# A minibinder against a ketosteroid isomerase-like protein

The surface we covered belonged to a ketosteroid isomerase-like protein from Dyadobacter. It offered largely hydrophobic strands, bordered by loops and a helix bearing charged side chains. Nothing here was measured: structures and binding outcomes alike were computed.

The target: MSAANSILSIQSDPAAYIGIHQLILRYTDVINLRDWEALPEIFANGAVWRALSPVNLQFTGLEVIRKSIPESVAKTEYLIQFATGTIIELESDSRAMVRSHLAEFGRFKETGQALQAIGIFRDIVVKQNDLWKFQERIFELRFPTSLSE

Our starting binder, 92 residues long: SKEESLKKLEKKIEKYVKALSKDDDDANNNMLIFFHVRYLYQWARKNGISPSELRRVLEDVKDGQDDDHDREVVDKMMSILDEMNFSFDDDD

A model of the two together, with the target as the first chain:
């Protein structure tokens, strides 16, 4: 158990830090540019994308992700996401847990309703063929727990 | 007036139900419904309408729908609203 400090130290592995941080930013770039051909580059074949309660959404597998994320974004007239606050814990040379913060703003086409969300992504990322990819990406929406204010 | 606000709320809900019923993709449906319920909740509160009153308007709109898809959308809206209210708000 004492080896956890040397294994979990992201500061001792700058290449992993750079690759994983780029993956986090690349996700928002793909969404913002609607660069759907890049989805297989950032999601592993068996990846899960999920949004917890109250959104309650799950896409399991790369083929579902490649269909569903573009369909979701296509419902918006515009959408822009911002990622920050990335914290990385290495489990090995090829696996890490990541936490990051997301803000997004947009507008739904059909109703004209504003889309505004802030939240936290909790990810498991894996390195496959020298590329870091999401194995699991879970969104936790953040708003005041009471809307009475 | 509150009566005018309740009428506007009913119209907003009917508009959203119609729009959200067109999309049969369940994977996207929950996300779309959530954001629209959140807007309805925020709008209602700004106009002096309680969560309980909003829920009653949703029930009234549901009772007026003949189409199963429209009724299902309203049910999902009420489920989301209940989940949002469950945490910390007094139901009345």
């Amino acid at each position: 158990m004492s080896a956890a400090n040397s294994i979990l130290s992201i500061q001792s592995d700058p290449a992993a830090y750079i690759g994983i941080h780029q993956l986090i930013l690349r996700y928002t770039d793909v969404i913002n540019l609607r660069d759907w051909e890049a989805l297989p580059e950032i999601f592993a074949n068996g990846a899960v994308w999920r949004a917890l309660s109250p959104v309650n959404l799950q896409f399991t597998g790369l083929e579902v992700i490649r269909k569903s994320i573009p369909e979701s974004v296509a419902k918006t007239e515009y959408l822009i996401q911002f990622a920050t606050g990335t914290i990385i814990e290495l489990e090995s040379d090829s696996r890490a847990m990541v936490r990051s913060h997301l803000a997004e703003f947009g507008r739904f086409k059909e109703t004209g309703q504003a889309l505004q969300a802030i939240g936290i992504f909790r990810d498991i990322v894996v390195k496959q063929n020298d590329l870091w990819k999401f194995q699991e990406r879970i969104f936790e929406l953040r708003f005041p727990t009471s809307l009475s204010e | 007036s509150k009566e005018e606000s309740l009428k506007k709320l009913e119209k907003k809900i009917e508009k959203y139900v119609k729009a959200l019923s067109k999309d049969d993709d369940d994977a996207n449906n929950n996300m779309l419904i959530f954001f629209h319920v959140r807007y309805l909740y925020q709008w209602a509160r700004k106009n002096g309408i309680s969560p309980s009153e909003l829920r009653r308007v949703l029930e009234d709109v549901k009772d007026g729908q003949d189409d199963d898809h429209d009724r299902e959308v309203v049910d999902k809206m009420m489920s989301i609203l209940d989940e949002m209210n469950f945490s910390f708000d007094d139901d009345d």

A script chose the swaps, always in the binder, and each round challenged the incumbent, the best design so far.

## The edges of the interface

Round one paired Y16E with A19I in helix 1. Y16 had rested on target T111 and hydrogen-bonded to Q113, while A19 touched target E110. Against the incumbent, the pair was predicted to leave a poorer binder. No reliable pose emerged. Perhaps a glutamate near E110 was unwelcome, though the bulkier isoleucine could also have mattered.

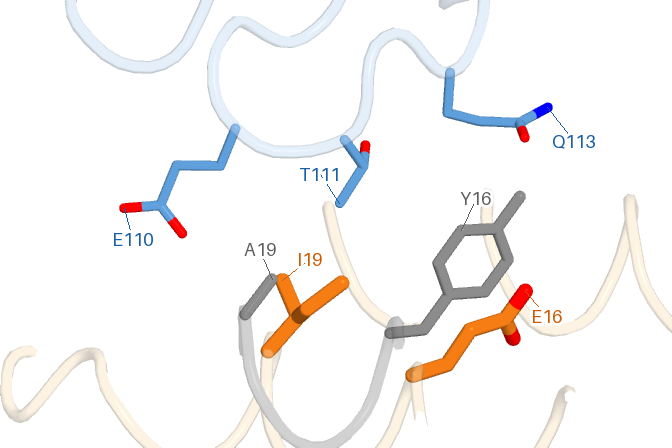
Y16E and A19I near target E110, T111 and Q113, with old side chains gray, new ones orange and target residues blue. Here and below, any dashes link polar atoms that lie close in one sampled model; the text follows the consensus of the predictions, so the two can differ.

Round two combined L32E and F88Y. In helix 2, L32 had leaned on target K75 and F108; in helix 4, F88 lay against target T145. Under these swaps, the modelled interface became stronger, and both were kept. E32 retained F108 and formed a salt bridge with K75, while Y88 only grazed T145. Charge pairing was a plausible, though not isolated, cause.

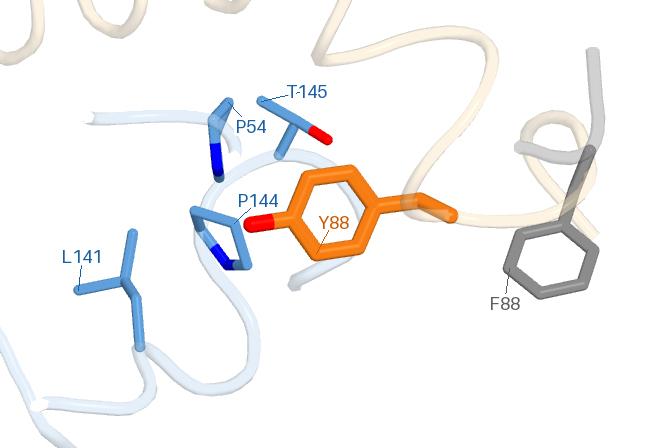
F88Y near target P54, L141, P144 and T145, with the old binder laid onto the new pose.

## Helix 2 and the hydrophobic patch

Round three tried F34R alone, replacing a ring nestled against target P54, V55 and L141. Once it was in place, the binder was predicted to bind far more loosely. It had no dependable pose, presumably because that greasy patch offered a charge no partner.

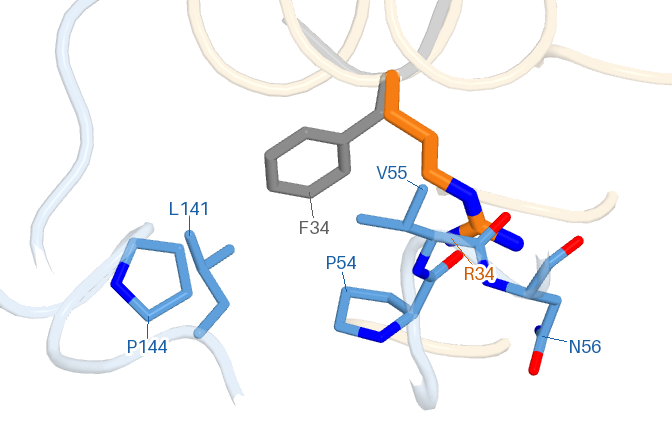
F34R near target P54, V55, N56, L141 and P144, with the variant laid onto the earlier pose.

Round four brought F35W and Y41F. F35 had sat on target F108, L115 and A117; Y41 had no steady partner. The pair greatly weakened predicted binding. The pose became uncertain, possibly because tryptophan was too bulky there.

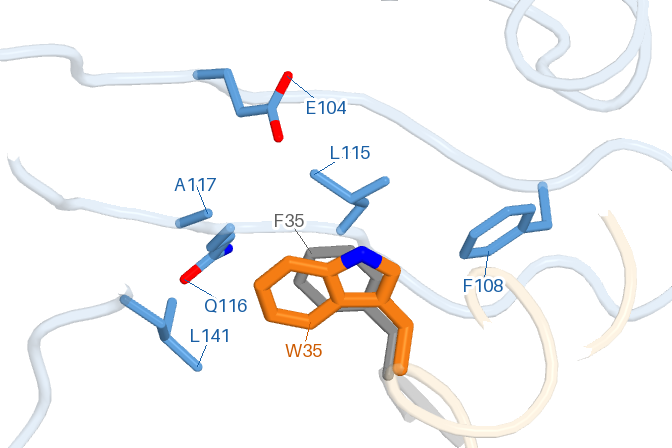
F35W beside target E104, F108, L115, Q116, A117 and L141.

Round five joined F34L, at the target's P54 patch, with Y39R, whose tyrosine had touched target Q113. Honestly, this mutant looked like a big step backward in the prediction. No trustworthy pose appeared. Leucine may have covered too little surface, but both rings went at once.

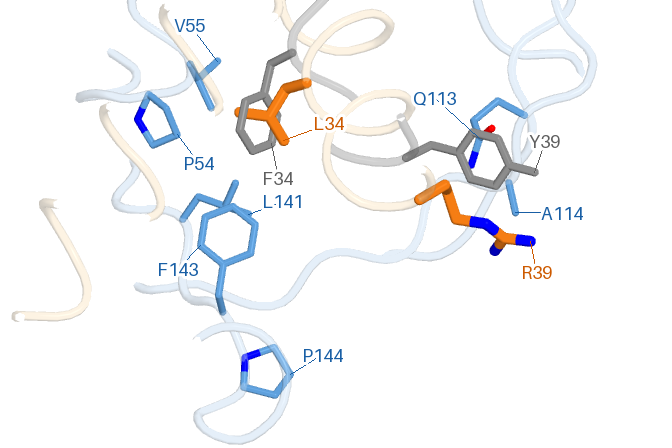
F34L and Y39R near target P54, V55, Q113, L141 and P144.

## The binder's loop and neighboring helices

Round six tested N28Y and M84L. Loop residue N28 had touched target F59 and hydrogen-bonded to S68; M84 lay on target P54. Against the incumbent, we were left with a poorer predicted binder. L84 still met P54, and binder N29 gained a hydrogen bond to target S72, but Y28 found no steady partner. That loss may have been the cost.

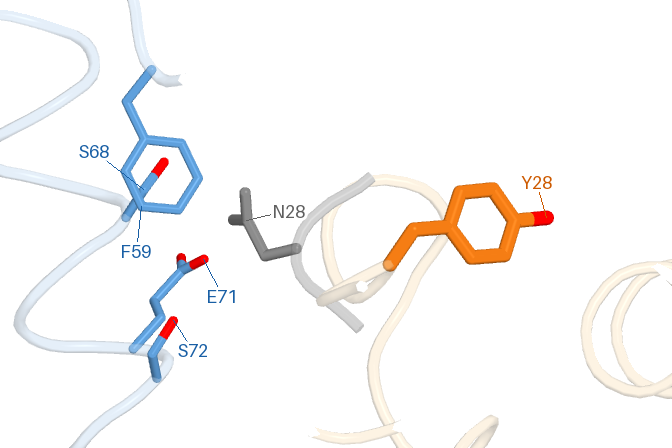
N28Y near target F59, S68, E71 and S72.

Round seven made F34S and Y39H, changing the rings that met the target's P54 patch and Q113. Under these swaps, the computed interface became much weaker. The pose was unresolved; serine probably left the hydrophobic patch uncovered, although histidine's share was unknown.

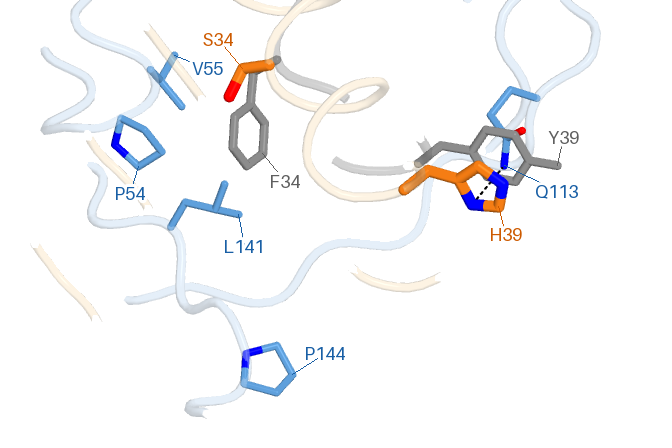
F34S and Y39H near target P54, V55, Q113, L141 and P144.

Round eight changed a loop alanine with no steady target contact, through A27D. With that swap, the binder was expected to bind more tightly, and it became the incumbent. D27 merely brushed target L57, so the contacts did not explain the gain.

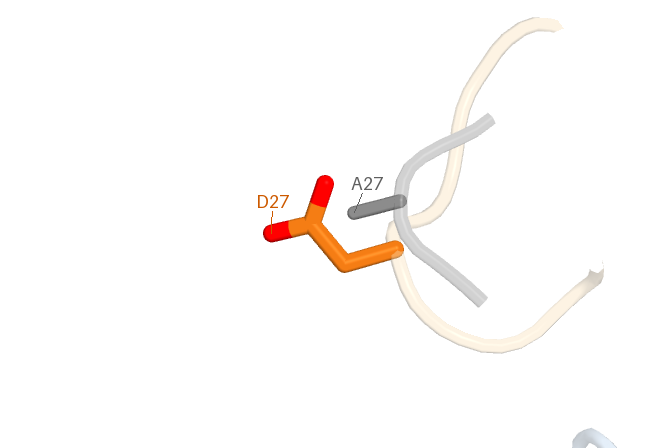
A27D, with no target residue close enough to be drawn.

Round nine coupled H36V with E83G. H36 had touched target F108, T111 and Q113, hydrogen-bonding to T111; E83 had touched target P54 and hydrogen-bonded to S53. Together they weakened predicted binding. V36 kept only T111, and G83 held nothing steadily. Despite new contacts elsewhere, binder K22 and E32 lost their salt bridges to target E110 and K75. The smaller side chains apparently gave up too much.

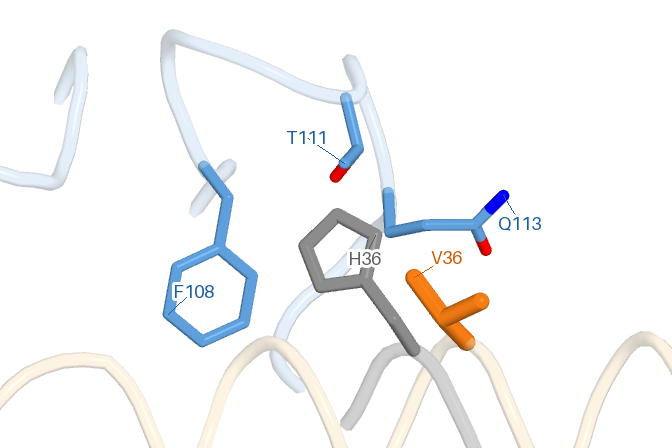
H36V beside target F108, T111 and Q113.

Round ten made E32G and F35M. E32 had paired with target K75 and touched F108, while F35 covered target F108, L115 and A117. Frankly, the mutant looked like a major setback in the model. M35 kept those partners and added Q116, but G32 lost the salt bridge and scarcely reached F108. Glycine may also have loosened the helix.

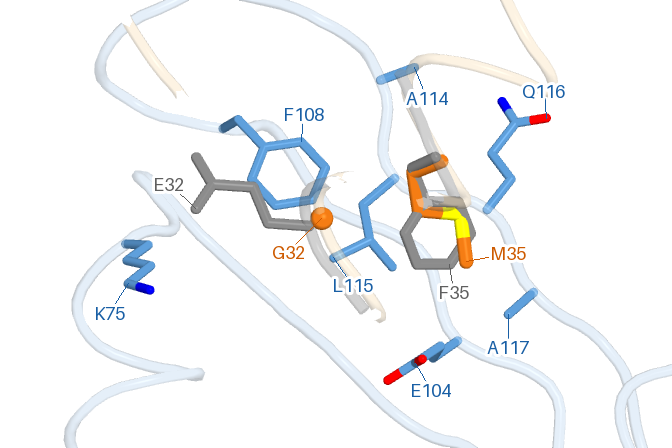
E32G and F35M near target K75, F108, L115, Q116 and A117.

## Along the target's loops and strands

Round eleven introduced Y41R and E83R. Y41 by then touched target T145, and E83 met target S53 and P54. Against the incumbent, the pair was predicted to give a better binder, and both stayed. R41 hydrogen-bonded to the backbone of target P144, and R83 to that of P54, while also lying against P54 and N56. Binder F34 and M84 picked up target F143. Arginine's reach toward backbone carbonyls probably helped, at either position or both.

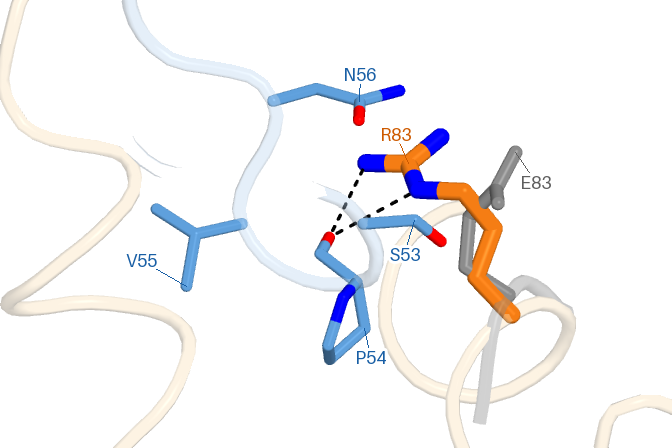
E83R beside target S53, P54, V55 and N56.

Round twelve tried N28S and R38E. N28 had been lying on target L57 and F59, while R38 had no steady contact at that stage. Under these swaps, the predicted interface became far weaker. The pose shifted: S28 made a backbone hydrogen bond with target S72, E38 met target P144, and binder N30 lost target V55. The new contacts seemed poor compensation.

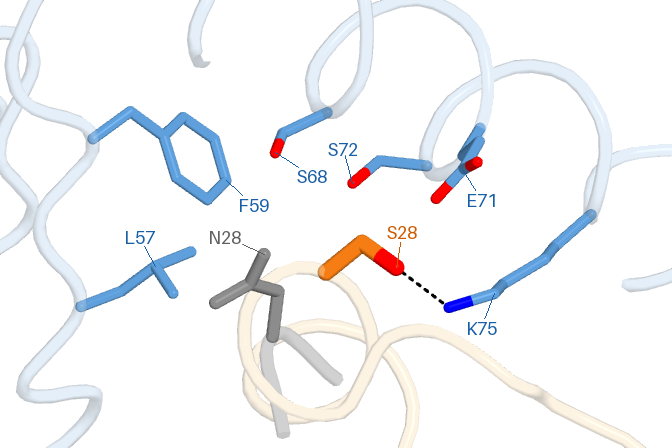
N28S near target L57, F59, S68, E71, S72 and K75.

Round thirteen paired F35W with R45A. F35 had been covering target F108, L115, A117 and L141, and R45 touched target E149. Once they were made, the binder was predicted to hold far more loosely. W35 traded L141 for Q116, and A45 only skimmed target L147. Tryptophan again may have fitted poorly, though it was never tested alone.

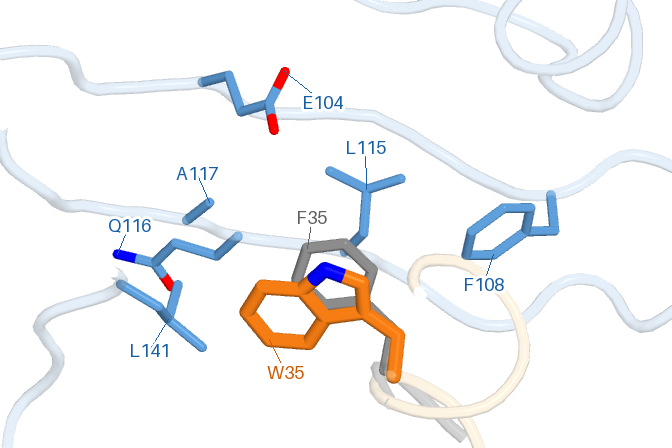
F35W among target E104, F108, L115, Q116, A117 and L141.

Round fourteen combined D26H and N30F. D26 had no steady partner; N30 touched target V55 and hydrogen-bonded to the backbone of V55 and N56. The swaps sharply weakened computed binding. No credible pose remained, perhaps because a rigid ring crowded that loop.

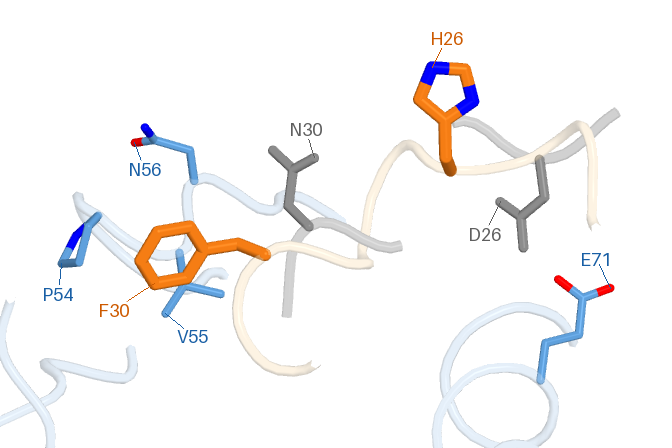
D26H and N30F near target P54, V55, N56 and E71.

Round fifteen made Y16F and N30Q. Y16 had met target T111 and hydrogen-bonded to Q113, and N30 held the target's V55 and N56 backbone. Honestly, this mutant looked like an improvement in the prediction, and we kept it. F16 lay against T111 and Q113, and Q30 against V55. The old hydrogen bonds vanished, suggesting that fit mattered more at these positions.

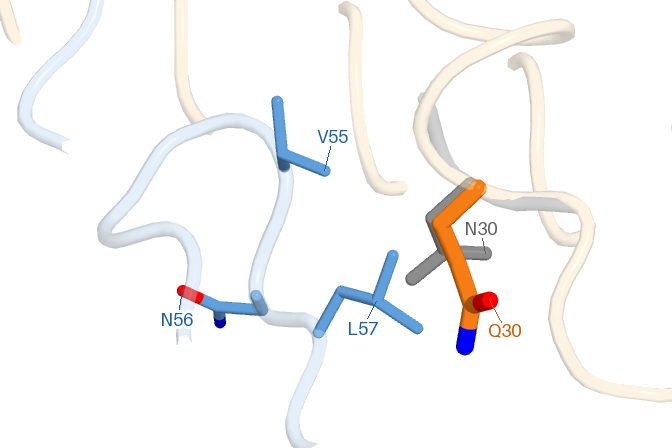
N30Q beside target V55, N56 and L57.

## What this surface asked for

That design was the overall best, carrying Y16F, A27D, N30Q, L32E, Y41R, E83R and F88Y. It was predicted to bind far better than the start, with a confidently modelled interface.

Its sequence: SKEESLKKLEKKIEKFVKALSKDDDDDNNQMEIFFHVRYLRQWARKNGISPSELRRVLEDVKDGQDDDHDREVVDKMMSILDRMNFSYDDDD

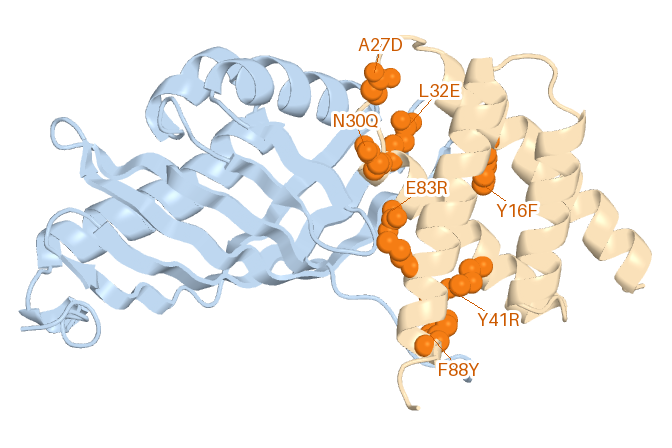
The final complex, with the target pale blue, the binder pale orange and changed side chains as orange spheres.

The predictions favored a hydrophobic center on helix 2: binder F34 against target P54, V55 and L141, and binder F35 against target F108, L115 and A117. Around it, they favored binder F16, H36 and Y39 near target T111 and Q113, binder N28 by target L57 and F59, and binder Q30 on target V55. At the rim, they favored charge pairs, binder E32 with target K75 and binder K22 with target E110, along with arginines at binder 41 and 83 and aspartate at 27.

They argued most directly against arginine at binder 34. On paired swaps alone, they also discouraged smaller residues at 34, tryptophan at 35, rings at 28 or 30, glutamate at 16, and trimming the side chains at 32, 36 or 83.